A nanobody against a DUF3291 domain-containing protein

The nanobody covers a largely hydrophobic patch on its target, a bacterial DUF3291 domain-containing protein. The patch is made of a helical stretch rich in aromatic residues, the target's N-terminal tail, and a short loop between two strands, with an arginine on either side. All structures here are computed, and every effect on binding is a prediction rather than a measurement.

Target sequence: MPAIPWRTFGAPDPNGDFAALLSYLPLKSYWRVFPFFFYTAQVMKQLASARGLLGYALLARPLSKRFWTLSAWKNGEALRAFVQHPPHLRIMTALAPHMDKTKFIRWTVKGSQLPLQWDHALERFDGNHTTKDG

Starting nanobody: QVQLQESGGGLVQPGGSLRLSCIASGRTSSIYEMGWFRQVPGKERTFVSGIELSSGKTYYVNSVKGRFTISRDRAKNTVYLQMNSLKPEDTAVYYCAAFRVLTWRAYWGQGTQVTVSS

Here is the predicted structure of the unmutated complex.
């Protein structure tokens, strides 16, 4: 059961191509789990006004300090603009020294494949895909 | 709202066993993970063991693997921690934690003392 089920922000063309992102965010310490929840609330406010967002979900396993975000965007430019603006930028800068190795996996989906499915996204994660591009 | 009540702590000799219980009440149907943390005075709480309530998948910190077993009884809204081969370093207050969907906090019990003393 995800911590935030999929939230839809648009009705994309079923035949259109859209950018999908899975982010993996492991924390080093349980002291950072509680600030992580506070930061998530701030990022959700930013997402509510983000241009080009089609939807998002969050998977949380706090007892093992592991978190995943799943999102779909009109294009890579919209995603990059979101990532590079406060509060997301400030929060990730503050969290970076307190995370283990993160992973970011990107792919293209058709509008008919939205909402993104956790089982399909996690298969890509388990296949050891590592993406350096933001 | 969720309330958690731990029980089963006590004083035990090294090599002994204890079984902790944590009963959840309130809005329990939306709890997706439960587990155990422990705290020694002057130190932060540390993870011991956890269970995903839907799948039954379990997690353990390395120092307790093979000695501790977490389990759940979904009908009773209860998780258990069976602690075998107890060592003095397992001495701590053990806290039950629960996480609910759409809630940005952990729910905690009041803790139960486990003392392993020769």
């Amino acid at each position: 059961m995800p911590a935030i089920p999929w939230r839809t922000f648009g009705a994309p063309d079923p035949n259109g191509d859209f950018a999908a992102l899975l982010s993996y965010l492991p924390l080093k310490s349980y002291w950072r789990v509680f600030p992580f929840f506070f930061y998530t609330a701030q990022v959700m406010k930013q997402l509510a006004s983000a241009r080009g967002l089609l939807g998002y979900a969050l998977l949380a396993r706090p007892l093992s300090k592991r978190f995943w975000t799943l999102s779909a965007w009109k294009n890579g430019e919209a995603l990059r603009a979101f990532v590079q603006h406060p509060p997301h930028l400030r929060i990730m800068t503050a969290l970076a020294p307190h995370m283990d190795k993160t992973k970011f996996i990107r792919w293209t989906v058709k509008g008919s494949q939205l909402p993104l499915q956790w089982d399909h996204a996690l298969e890509r994660f388990d296949g050891n895909h590592t993406t350096k591009d933001g | 709202q969720v309330q958690l009540q731990e029980s089963g702590g006590g004083l035990v000799q090294p090599g002994g066993s204890l079984r902790l219980s944590c009963i959840a009440s309130g809005r329990t149907s939306s709890i997706y993970e439960m587990g155990w943390f422990r705290q020694v005075p002057g130190k932060e709480r540390t993870f011991v063991s956890g269970i995903e309530l839907s799948s039954g998948k379990t997690y353990y910190v390395n120092s307790v693997k093979g000695r501790f077993t977490i389990s759940r009884d979904r009908a009773k809204n209860t998780v258990y921690l069976q602690m075998n081969s107890l060592k003095p370093e397992d001495t701590a207050v053990y806290y039950c934690a629960a996480f609910r969907v759409l809630t940005w906090r952990a729910y905690w019990g009041q803790g139960t003392q486990v003392t392993v003393s020769s």

Numbering is sequential along each chain and follows no antibody scheme. At the start, the binder's CDR3 sets Trp104 among hydrophobic target side chains, while its framework residues Phe37, Phe47 and Trp108 meet the target's Tyr30, Phe34 and Leu63. CDR1 and CDR2 face the target segment from Ala60 to Arg66. Each mutant is made from the best design so far and compared with it.

The first edit, E52G in CDR2, is predicted to impair binding. The binder's Glu52 lies against the target's Arg61 and forms a salt bridge with it. Glycine offers neither charge nor packing, and the model can no longer place the nanobody reliably.

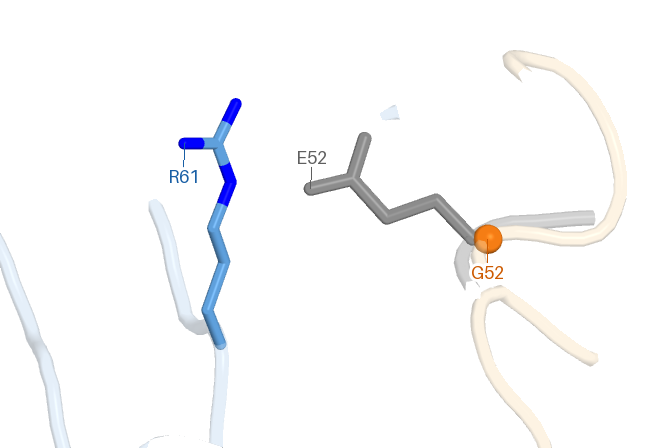
E52G overlaid on the earlier pose beside target Arg61, with the old side chain in gray, the new residue in orange and the target in blue. The close-ups each come from a single predicted structure, whose polar contacts are dashed; the text follows the consensus of the predictions, so the two can differ.

With E33Q in CDR1, predicted binding is weaker. The binder's Glu33 rests against target Arg61 and Leu63 and hydrogen bonds to the Leu63 backbone. Glutamine has nearly the same shape, yet the mutant's docking is uncertain, which suggests that the negative charge matters here.

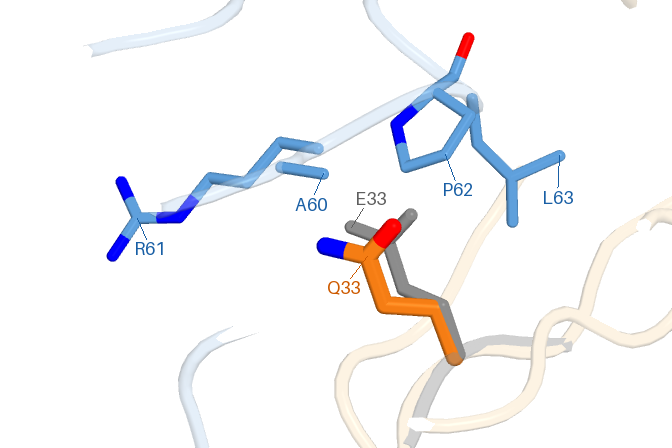
E33Q overlaid on the earlier pose, with target Ala60, Arg61, Pro62 and Leu63.

E52R is predicted to destabilize the complex. It replaces the salt bridge to target Arg61 with a pairing of like charges, and no clear binding mode emerges. Since removing the acid and reversing its charge both hurt, position 52 probably needs to complement that arginine.

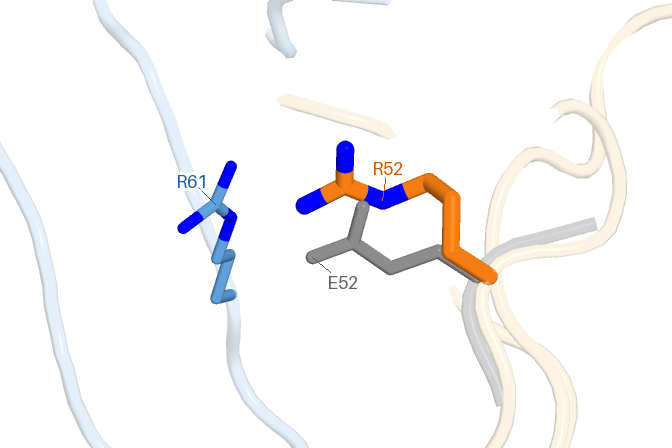
E52R overlaid on the earlier pose beside target Arg61.

S54G, in CDR2, leaves predicted binding essentially unchanged. Neither serine nor glycine makes a lasting contact with the target. The binder's Tyr59 gains some packing against target Arg66, to no evident benefit, and the edit is not kept.

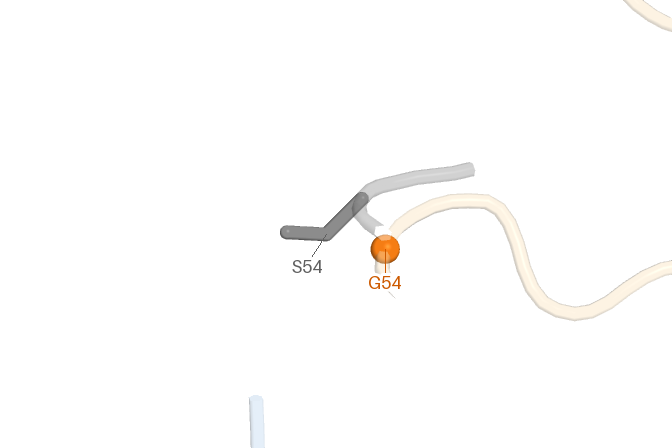
S54G, with no target residue near enough to draw.

The Y59R mutant is less likely to bind, by the model. In CDR2, Tyr59 leans on target Ser64 and hydrogen bonds to Arg66, whereas the mutant has no dependable placement. Losing the ring and bringing a positive charge toward the target's arginines could both contribute.

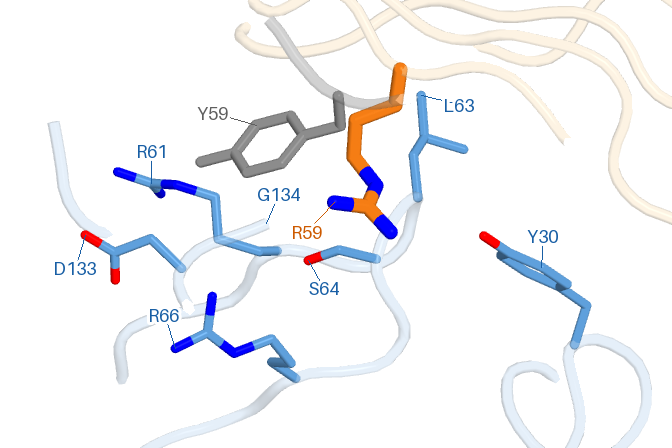
Y59R with target residues including Tyr30, Arg61, Leu63, Ser64 and Arg66.

Predicted binding is reduced by W104N in CDR3. The binder's Trp104 nestles among target Ile4, Phe37, Thr40, Met44 and Leu58. Asparagine is presumably too small and polar to fill that greasy pocket, and the model loses confidence in the complex.

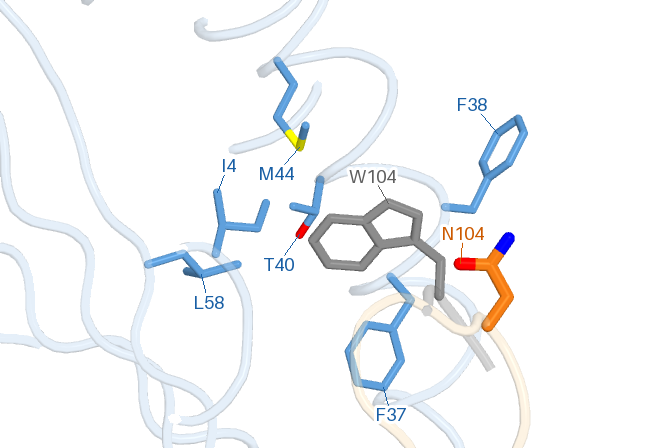
W104N among target Ile4, Phe37, Phe38, Thr40, Met44 and Leu58.

W104D is also predicted to impair binding, again without a well-defined complex. Aspartate gives up the same tryptophan packing and would put a charge in nonpolar surroundings. Because neutral asparagine suffers too, loss of the large hydrophobic ring is the simplest explanation for both.

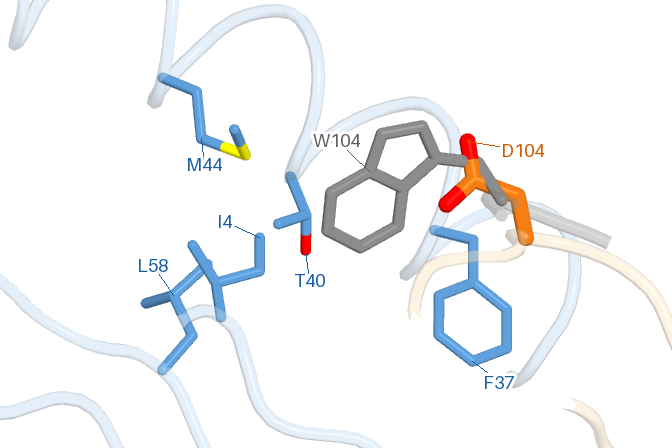
W104D among target Ile4, Phe37, Thr40, Met44 and Leu58.

G35D, in CDR1, gives weaker predicted binding. The binder's Gly35 only grazes target Leu63, but the binder's Glu33, Phe37, Phe47 and Phe99 all close around that leucine. The mutant cannot be docked with confidence, perhaps because aspartate intrudes on the space that glycine leaves open.

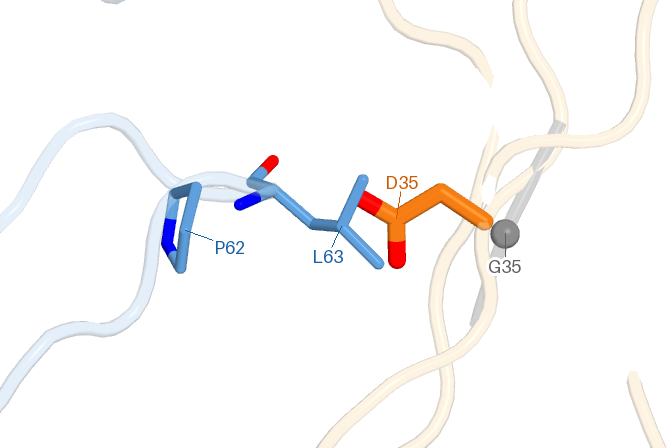
G35D overlaid on the earlier pose, with target Pro62 and Leu63.

The CDR3 edit V101L is predicted to destabilize the complex. The binder's Val101 touches target Met1, and with leucine the nanobody's position becomes uncertain. The longer side chain may be hard to fit beside the target's tail, though the contacts do not establish that.

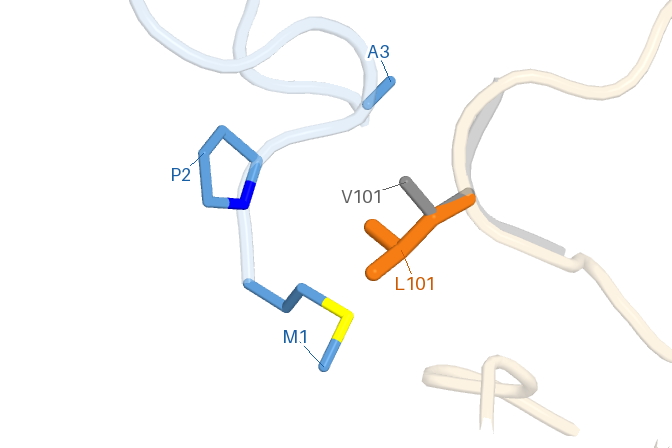
V101L overlaid on the earlier pose, with target Met1, Pro2 and Ala3.

R105I, also in CDR3, makes the nanobody less likely to bind, by the model. Its Arg105 has only a glancing contact with target Phe37, yet the mutant finds no convincing orientation. The contacts do not explain this, and the starting nanobody remains the best design so far.

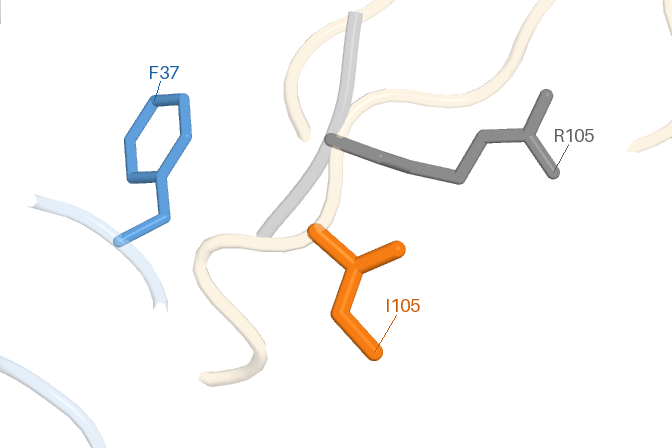
R105I beside target Phe37.

With L102G in CDR3, predicted binding is much stronger. The binder's Leu102 packs against target Ile4 and makes a backbone-to-backbone hydrogen bond with Ala3. Glycine gives up the packing but keeps the bond. Elsewhere, the binder's Val101 now reaches target Pro5, its Glu52 adds a salt bridge to target Arg66, and its Phe37 trades target Tyr30 for Phe34. A smaller, more flexible residue may let the loop, and with it the whole nanobody, seat better. L102G is carried forward.

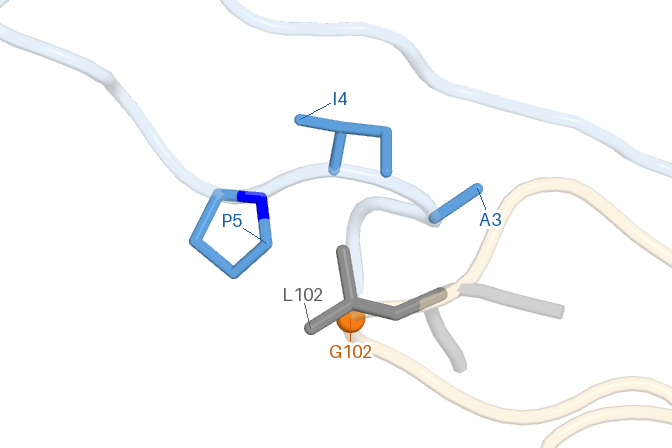
L102G with target Ala3, Ile4 and Pro5.

Y32R, in CDR1, is predicted to impair binding severely. The binder's Tyr32 lies across target Ala3, Ala60 and Pro62, whereas arginine merely brushes Pro2. The nanobody shifts, so that its Phe37 leaves target Phe34 and Leu63 and its Glu52 stops packing against Arg61. New framework contacts with target Trp31, Val33 and Phe34 do not compensate. The ring appears to brace the binder on a small nonpolar surface that suits a charged side chain poorly.

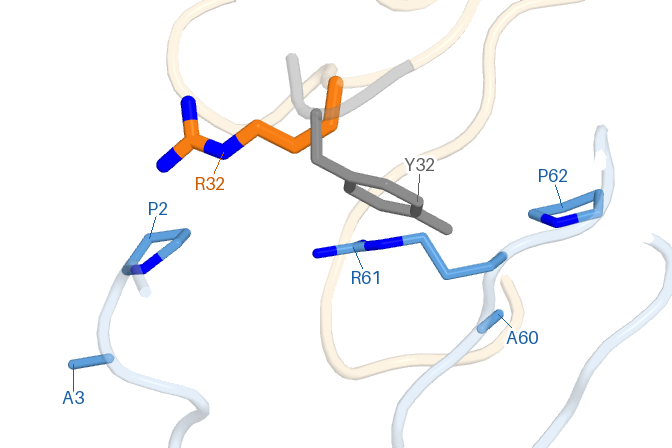
Y32R with target Pro2, Ala3, Ala60, Arg61 and Pro62.

Predicted binding is greatly reduced by G35R. In place of glycine's light touch on target Leu63, the model offers no trustworthy arrangement. Side chains of opposite charge have now both hurt at this position, so lack of room is a likelier cause than the sign of the charge.

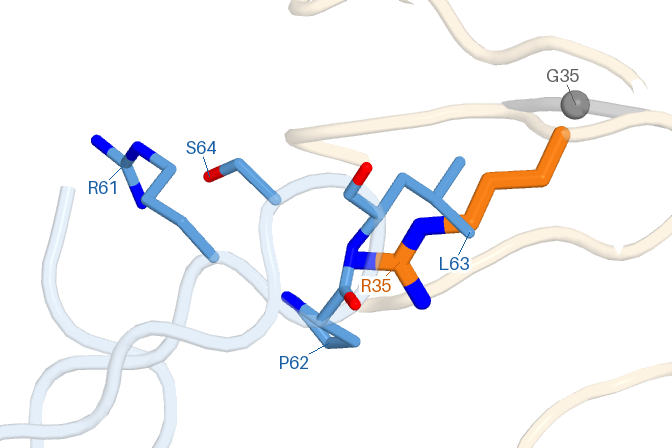
G35R overlaid on the earlier pose, with target Arg61, Pro62, Leu63 and Ser64.

I51M, in CDR2, is predicted to stabilize the complex. Isoleucine and methionine both make only marginal contact with target Leu63, so the interface gives no clear reason for the gain. The edit joins L102G in the best design so far.

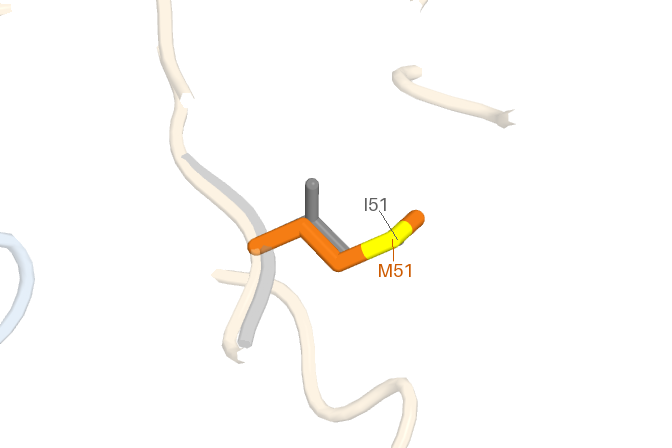
I51M, with no target residue close enough to be shown.

V101S is predicted to improve binding. The binder's Val101 sits against target Met1 and Pro5. Serine keeps Met1, loses Pro5 and adds a hydrogen bond to the backbone of Pro2. Together with the leucine result, obtained before L102G and I51M, this suggests that a small polar group able to bond to the tail serves better than hydrophobic bulk. V101S is kept as well.

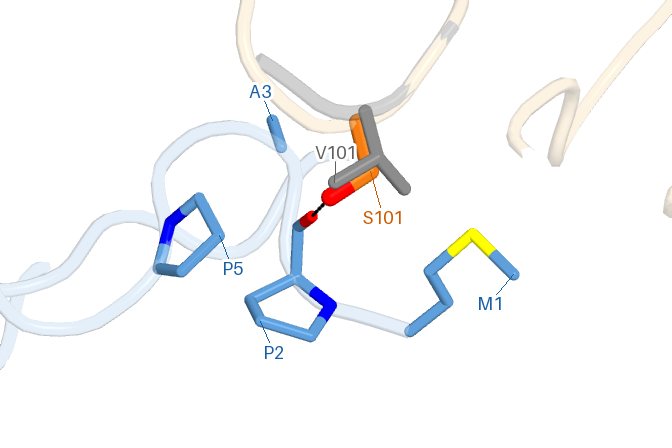
V101S with target Met1, Pro2, Ala3 and Pro5.

After T103I in CDR3, predicted binding is about the same. Threonine and isoleucine alike just skim target Ala3 and Ile4, so the extra hydrophobic surface seems to go unused. The binder retains Thr103.

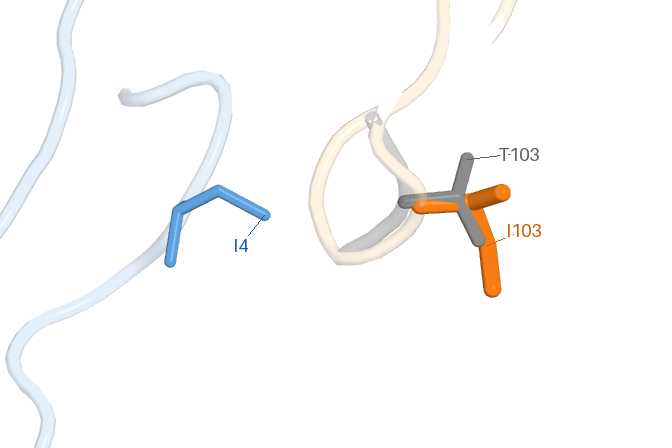
T103I beside target Ile4.

Y59H leaves predicted binding roughly unchanged and is not adopted. Histidine preserves tyrosine's packing against target Leu63 and Ser64 but loses the hydrogen bond to Arg66, and the binder's Lys57 comes near that like-charged arginine. Set beside Y59R, which was made in the starting design, this implies that the ring's packing matters more than the hydrogen bond.

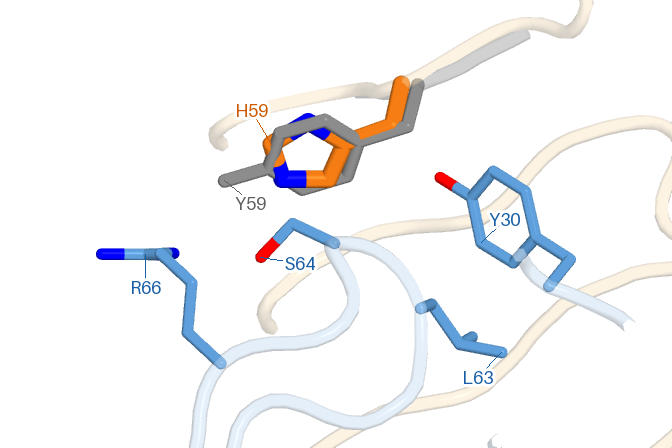
Y59H with target Tyr30, Leu63, Ser64 and Arg66.

The best design overall is I51M+V101S+L102G. Its predicted binding is much stronger than that of the starting nanobody, and its interface is modelled with confidence.

Final nanobody: QVQLQESGGGLVQPGGSLRLSCIASGRTSSIYEMGWFRQVPGKERTFVSGMELSSGKTYYVNSVKGRFTISRDRAKNTVYLQMNSLKPEDTAVYYCAAFRSGTWRAYWGQGTQVTVSS

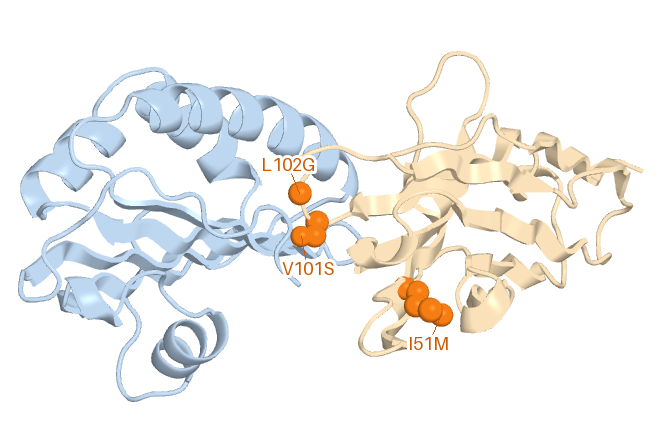
The whole final complex, with the target in pale blue, the binder in pale orange and the changes I51M+V101S+L102G as orange spheres.

Against this target, the predictions favor a large aromatic anchor at binder position 104. In the final model, Trp104 fills a pocket that includes target Ile4, Phe36, Phe37, Met44, Leu58 and Phe67, and it hydrogen bonds to the backbone of target Phe37. They also favor keeping the binder's Tyr32 against target Ala3 and Ala60. The binder's Phe37, Phe47, Phe99 and Trp108 cover the surface around target Phe34 and Leu63, although no mutant tests them. Facing target Arg61 and Arg66, the preferred residues are glutamates at binder positions 33 and 52 and a ring, tyrosine or histidine, at 59.

Elsewhere the predictions favor small binder residues: glycine at 35 beside target Leu63, and serine at 101 and glycine at 102, which hydrogen bond to the backbone of the target's tail. Methionine is preferred at 51 for reasons that remain unclear, and positions 54 and 103 tolerate the edits tried. By the model, the things to avoid are small polar residues at 104, loss of either glutamate, arginine at 32, 52 or 59, charged side chains at 35, leucine at 101 or 102, and isoleucine in place of Arg105.